# Reading a minibinder interface, swap by swap

The binder covers a largely helical surface of a DUF4145 domain-containing protein from Gammaproteobacteria, where nonpolar side chains lie among charged ones. A 92-residue minibinder, it meets this surface mainly through helices 1, 2 and 4.

Target sequence: MNDIAYEQFINVEAEKLIEIFVGDVDQLVQILKAHLYTENFLEKIILATLIRGDKLIEKGNFSYHHKLLICESVDALPDTLVSSLRNLNKLRNKFAHQMDMQISEADVTKVGSPLGNEYTKLKKGKEGRVGYLYSTLLVTICSKLAKIAYHIEHENA

Starting binder: SNEDIIDAGMAFVGFLLADKKKDDEFLADFLQDIVDELREIVDPDSEEEMEDIDFLQDVVDALRSGEFTKEEKKSNYREILRVIVRLVKKNN

The two are predicted to dock like this:
């Protein structure tokens, strides 16, 4: 029974993440969507871990950076994922200043390399395909965060 | 972690639904890598798990042959992802 609910959760989230791909490679739109998606799950983690996290979210007017720090402070996320999310936020901000920029392999590596061996596996079959690597990395980060949030919300202490 | 296979599955179905026909060889290679990882974790004596593997392998073969239509991609992506999640959860 728990496996069916998890399968349905994954299918629902996959449908949301398809939006990252469907718009055919406006890289700015992709990172804006991934950034918003991850921010929503950082908020869900804050709501699930703090007694009055609802007050923080409703009244705090916190940035992405602050929400990430709160999630880090409650030890909700692996350090590798925190580093990737921090670099995702930096890359999104870089786009805001250079709206015609193209994503380089170096940009993607900065966001993905904190994931270590997982990023190495993700690169397999995508050599020279920066657009595919970029989109795959964004979905991977989103998926990892969503699954962590799901498990926090459904954990029996 | 075997949960990484699910992340790959989610990325795969996103590319599948974007449905650029020129990408079918890339999609076949991508799904083949997922199938190869799943073969390493499943019980080879489980008829049910091997039927699930065979289903995914049939999708790979259809992509390579050009026989996986846009309508079939839209009709099947949920089951593809569901099978991947099921195999990972059973063996995680």
């Amino acid at each position: 029974m728990n496996d069916i609910a998890y399968e349905q959760f994954i299918n629902v989230e996959a449908e949301k993440l398809i939006e990252i791909f469907v718009g055919d490679v406006d890289q700015l739109v992709q990172i804006l969507k991934a950034h918003l998606y991850t921010e929503n799950f950082l908020e869900k983690i804050i709501l699930a871990t703090l007694i009055r996290g609802d007050k923080l979210i409703e009244k705090g007017n916190f940035s992405y950076h602050h929400k990430l720090l709160i999630c880090e402070s409650v030890d909700a996320l692996p350090d590798t994922l925190v580093s990737s999310l921090r670099n995702l936020n930096k890359l999104r901000n870089k786009f805001a200043h250079q709206m015609d920029m193209q994503i380089s392999e170096a940009d993607v590596t900065k966001v993905g390399s904190p994931l270590g061996n997982e990023y190495t596996k993700l690169k397999k079959g995508k050599e020279g395909r920066v657009g595919y690597l970029y989109s795959t990395l964004l979905v991977t980060i989103c998926s990892k965060l969503a699954k962590i949030a799901y498990h926090i919300e459904h954990e029996n202490a | 972690s075997n949960e990484d296979i699910i992340d790959a599955g989610m990325a795969f179905v996103g590319f599948l639904l974007a449905d650029k026909k020129k990408d079918d060889e890339f999609l076949a290679d991508f799904l083949q890598d997922i199938v190869d990882e799943l073969r390493e974790i499943v019980d080879p004596d489980s008829e049910e798990e091997m039927e699930d593997i065979d289903f995914l392998q049939d999708v790979v073969d259809a992509l390579r042959s050009g026989e996986f239509t846009k309508e079939e991609k839209k009709s099947n992506y949920r089951e593809i992802l569901r099978v991947i999640v099921r195999l990972v959860k059973k063996n995680n």

All structures and binding effects here are computational predictions, with no experimental measurement behind them. Each trial is compared with the baseline, the best design up to that point. Swaps are always in the binder, and target residues are labelled as such.

## Helix 4 and the target's N-terminal helix

Q: Trial 1 combines V85→T and K89→T. V85 rests against target Y6, E7 and I10, and K89 against target D3 and Y6. What do two threonines do?

A: Predicted binding is stronger, and both swaps enter the baseline. T85 keeps target Y6 and E7, while T89 keeps target Y6. Small polar side chains may suit this partly polar edge, though neither swap can be credited alone.

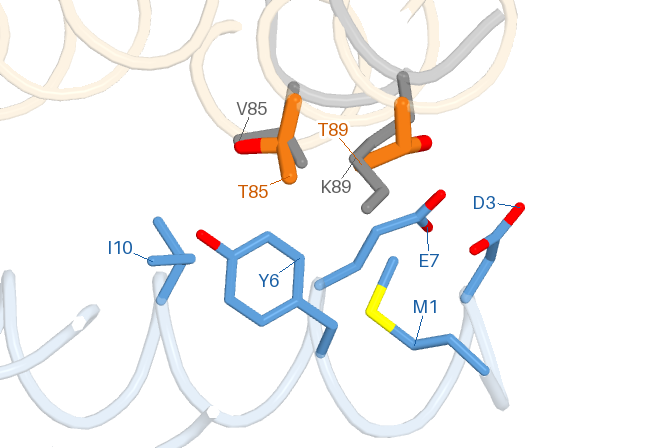
V85→T and K89→T beside target D3, Y6, E7 and I10, with old side chains gray, new ones orange and target residues blue. In every panel, a dashed line is a polar contact in that particular model; the text follows the consensus of the predictions, so the two can differ.

## Helix 1 and its flanks

Q: Trial 2 pairs D7→F with D23→G. D7 forms salt bridges with target K144 and K147 and a hydrogen bond with target S143. D23 hydrogen-bonds to target Y132. How does the pair fare?

A: It is predicted to be severely damaging, and the binder cannot be placed reliably. Phenylalanine cannot replace those polar bonds and glycine may loosen helix 2, so either could be responsible.

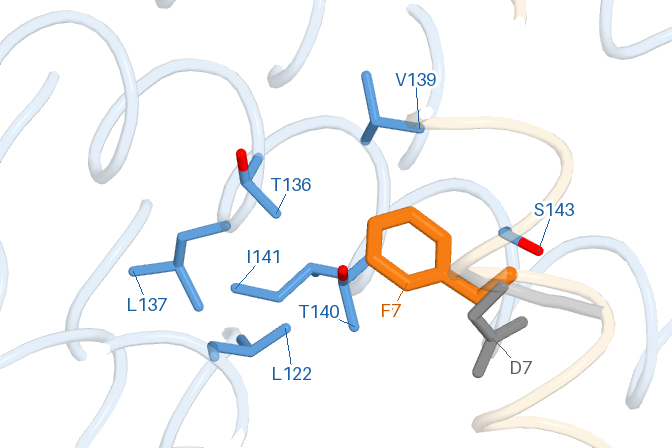
D7→F, laid onto the earlier design's pose, near target V139, T140 and S143.

Q: Trial 3 makes E3→M and A11→M. E3 hydrogen-bonds to target Y6 and pairs with target K147, while A11 sits against target T136 and V139. What is the effect?

A: Predicted binding is far weaker. No dependable model of the complex emerges, but a lost charge pair and crowding at binder position 11 are both plausible causes.

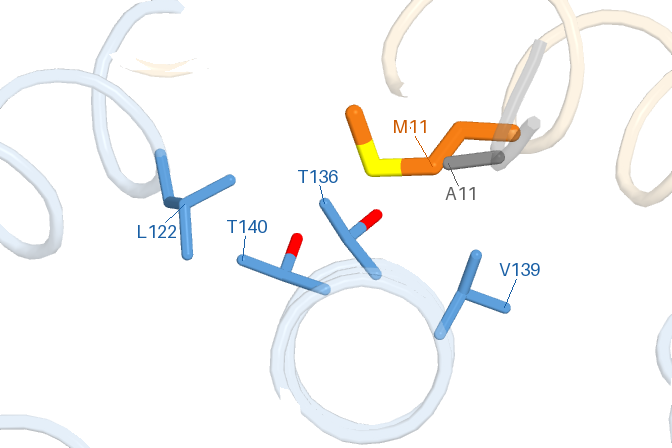
A11→M with target L122, T136, V139 and T140.

Q: Trial 4 is F15→A, removing a ring that lies against target Y132, S135 and T136. What follows?

A: The swap is predicted to be neutral, and the baseline stays. A15 still touches target Y132, which suggests that the ring's other contacts add little overall.

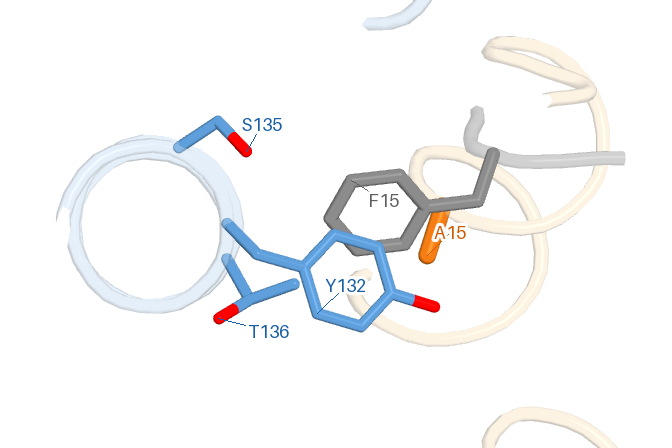
F15→A with target Y132, S135 and T136.

Q: Trial 5 joins D4→M to I6→L. D4 forms a salt bridge with target K144, close to the like-charged target E118, and I6 touches target I10. How does binding respond?

A: The swaps are predicted to impair binding greatly. M4 meets target E118 and K121, and L6 shifts to target Y6. Binder positions 4 and 7 both lose their salt bridges to target K144, which may outweigh any relief of repulsion.

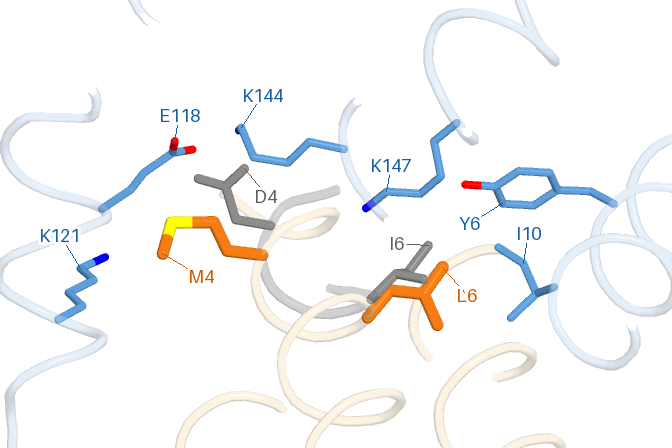
D4→M and I6→L with target Y6, I10, E118, K121 and K144.

## The outer contacts of helices 2 and 4

Q: Trial 6 brings D33→Q and T89→H. D33 pairs with target K124, and T89 touches target Y6. What happens?

A: Together they are predicted to diminish binding. H89 gains a hydrogen bond to target D3 but leaves target Y6, and Q33 hardly reaches target K124. The new bond may not repay those losses.

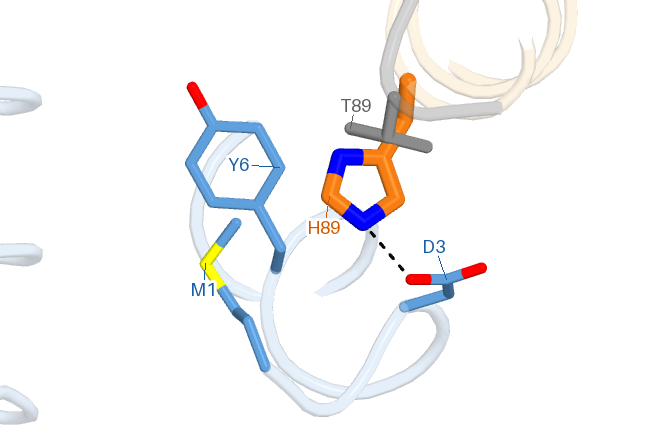
T89→H with target M1, D3 and Y6.

## Along helix 1

Q: Trial 7 is G14→V, at a glycine that only grazes target I18. What does a side chain do here?

A: It is predicted to boost binding, and V14 joins the baseline. The valine nestles among target L17, I18, F21 and V139, probably filling a hydrophobic hollow that glycine leaves empty.

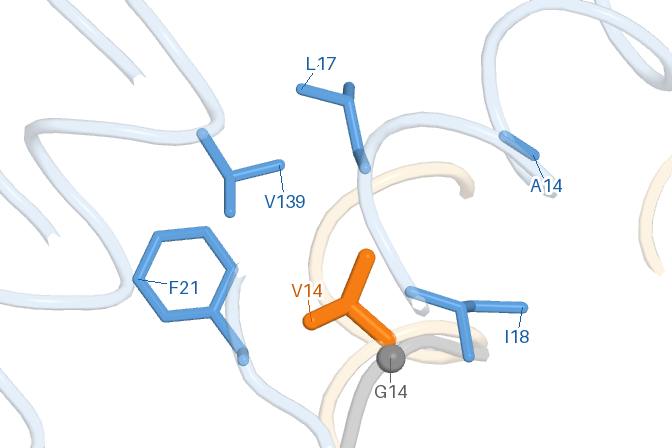
G14→V with target L17, I18, F21 and V139.

Q: Trial 8 combines I6→Y and K21→L. I6 now contacts target Y6, I10 and K147, whereas K21 just brushes target Y132. How does this compare?

A: Predicted binding is much weaker, and the binder's placement is uncertain. Tyrosine may be too bulky for binder position 6, but there are no reliable contacts to confirm this or to clear K21→L.

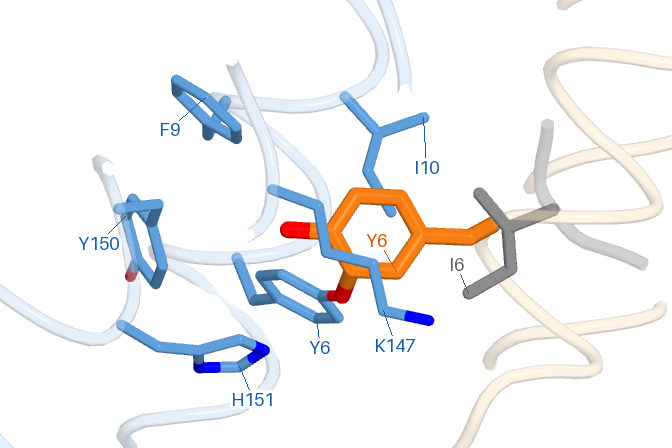
I6→Y with target Y6, I10, K147 and H151.

## Charged positions around the binder

Q: Trial 9 is R78→Q. R78 touches target N11 and forms a salt bridge with target E15. Does the charge matter?

A: Its removal is predicted to be tolerated, with no change of baseline. Q78 keeps target N11 and hydrogen-bonds to target E15, apparently an adequate substitute.

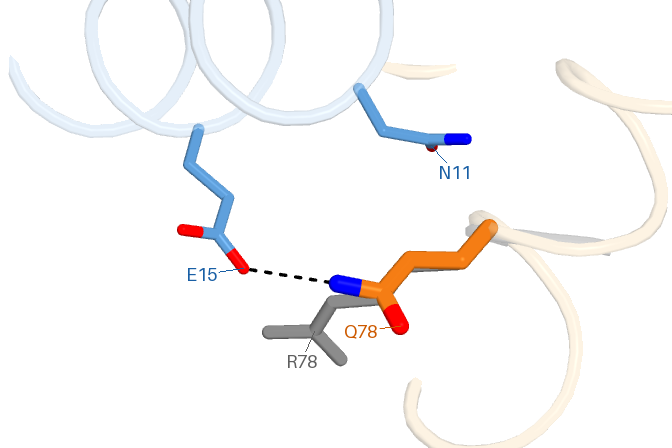
R78→Q with target N11 and E15.

Q: Trial 10 makes D4→K and D23→F. These aspartates pair with target K144 and R129, respectively. What is the result?

A: The combination is predicted to be deleterious. F23 leans on target Y132 and K4 scarcely meets target E118. Both salt bridges vanish, as does the one from binder E3 to target K147, so lost charge pairing is a likely cause.

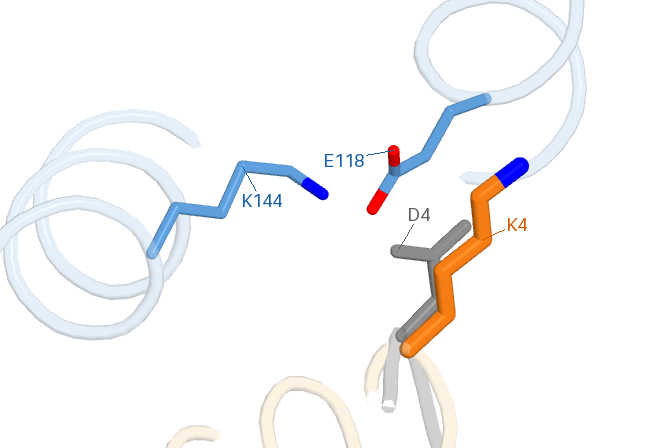
D4→K with target E118 and K144.

Q: Trial 11 is E49→Q, on helix 3, where E49 has no lasting contact with the target. What changes?

A: Predicted binding is essentially unchanged, and the baseline keeps E49. Q49 also makes no steady contact, which probably explains the result.

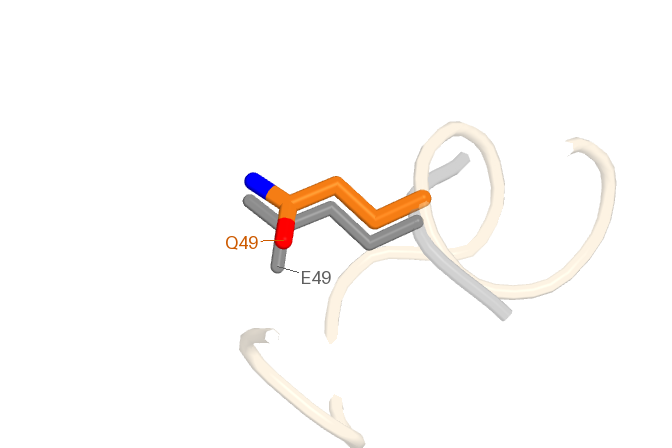
E49→Q, with no target residue near enough to draw.

## Helix 1 from end to end, with helix 4 alongside

Q: Trial 12 pairs D7→R with M10→I. D7 bridges target K144 and K147, and M10 lies across target I10, E13, A14 and S143. How do these swaps fare?

A: They are predicted to diminish binding sharply. R7 puts a positive charge beside both lysines, probably turning attraction into repulsion. The new isoleucine touches only target A14 and V139, and that altered fit may contribute.

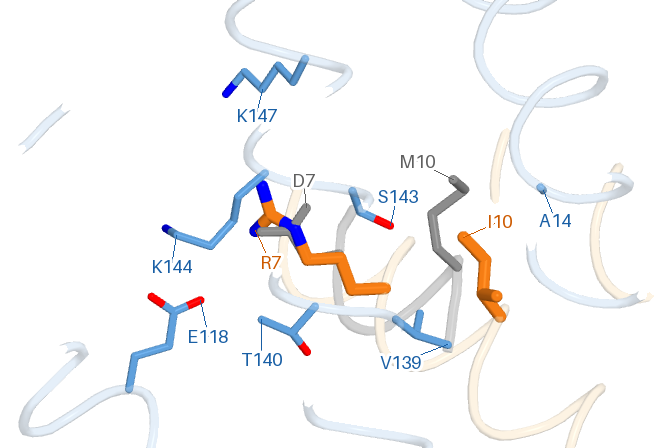
D7→R and M10→I with target A14, V139, S143, K144 and K147.

Q: Trial 13 repeats F15→A, now with D19→S. F15 contacts target Y132, S135 and T136, while D19, in a loop, has no steady partner on the target. What happens this time?

A: The pair is predicted to be beneficial and is carried forward. A15 keeps target Y132, which S19 only skims, and binder D7 gains a hydrogen bond to the backbone of target K144. The local contacts do not explain the gain. F15→A alone is neutral in trial 4, hinting at a role for S19, but that baseline lacks V14.

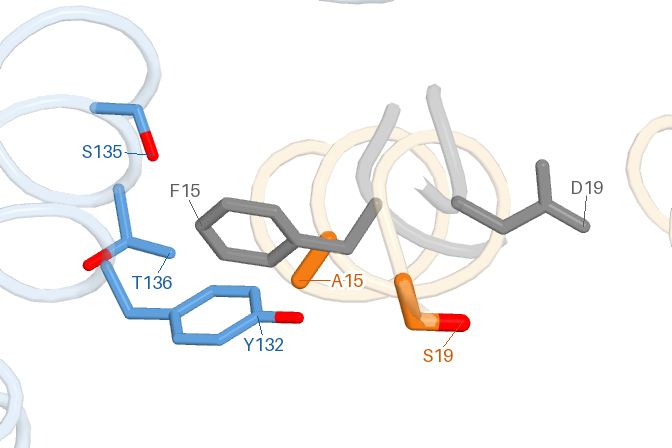
F15→A and D19→S with target Y132, S135 and T136.

Q: Trial 14 introduces D7→H and R86→H. D7 bonds with target S143, K144 and K147, and R86 makes only glancing contact with target E7. What do the histidines do?

A: Predicted binding is weaker. H7 hydrogen-bonds to target K147 and H86 to target E7, but the salt bridges from binder positions 4 and 7 disappear. A mostly uncharged histidine seems a poor stand-in for D7.

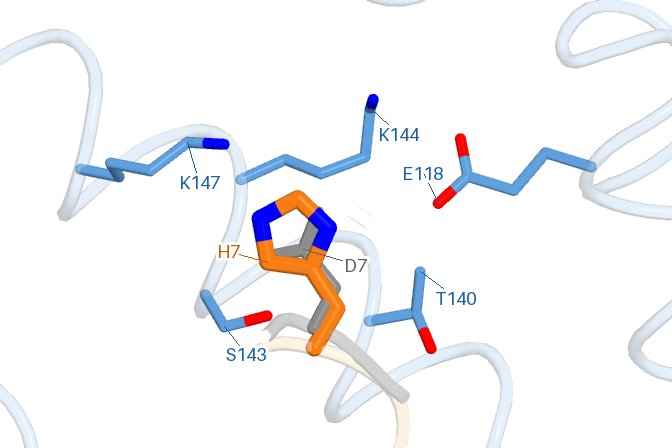
D7→H with target E118, S143, K144 and K147.

Q: Trial 15 combines A18→M and R78→Q. A18 barely reaches target V22 and Y132, and R78 contacts target N11 and E15. What is the outcome?

A: The pair is predicted to be neutral and is not kept. M18 settles against target V22, Y132 and S135, while Q78 hydrogen-bonds to target E15. Extra contact at this end of helix 1 appears to add little.

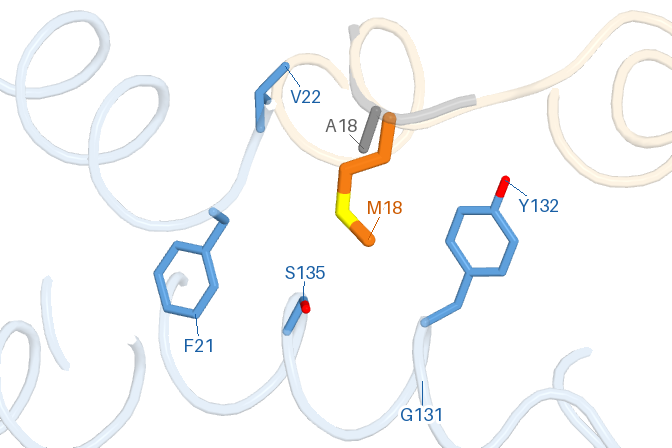
A18→M with target F21, V22, Y132 and S135.

Q: Trial 16 is R82→L, at an arginine lying against target E7. How does leucine compare?

A: It is predicted to be tolerated, and the baseline stands. L82 also rests on target E7, suggesting that this contact does not depend on charge.

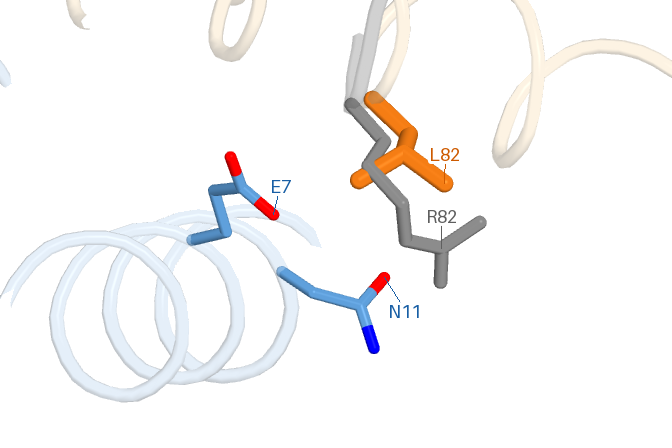
R82→L with target E7 and N11.

Q: Trial 17 makes E3→K and M10→H. E3 bonds with target Y6 and K147, and M10 touches target I10, E13, A14 and S143. What follows?

A: The swaps are predicted to be highly deleterious. K3 retains only a backbone hydrogen bond to target K147, while H10 hydrogen-bonds to target S143 and the backbone of target I10. Charge reversal, a polar ring in a largely nonpolar site, or both could be responsible.

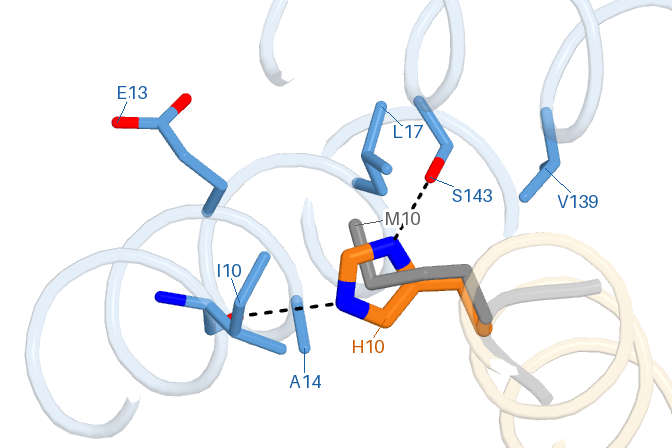
M10→H with target I10, E13, A14 and S143.

## The whole interface

The best design is that of trial 13, carrying G14→V, F15→A, D19→S, V85→T and K89→T. Its predicted binding is far stronger than the starting binder's, and its interface is modelled with confidence.

Final binder: SNEDIIDAGMAFVVALLASKKKDDEFLADFLQDIVDELREIVDPDSEEEMEDIDFLQDVVDALRSGEFTKEEKKSNYREILRVITRLVTKNN

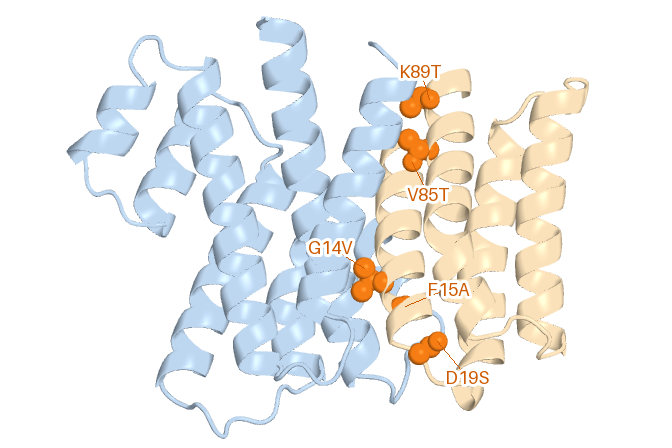
The final complex, with the target pale blue, the binder pale orange and side chains that differ from the start as orange spheres.

The predictions favor an interface carried by helix 1, with acidic side chains at binder positions 3, 4 and 7 facing target K144 and K147. They also favor a compact hydrophobic residue at position 14, against target L17, I18, F21 and V139. Binder I6, M10 and the small A11 are best retained, although they and the three acids are only ever changed in paired swaps.

Around this core, the predictions favor threonines at binder positions 85 and 89 together, and alanine at 15 with serine at 19. Positions 18, 49, 78 and 82 accept the alternatives tried. The changes to avoid are positive or uncharged replacements for the helix 1 acids and, less certainly, extra bulk at 6 or 11, a branched or polar residue at 10, and loss of the aspartates at 23 and 33.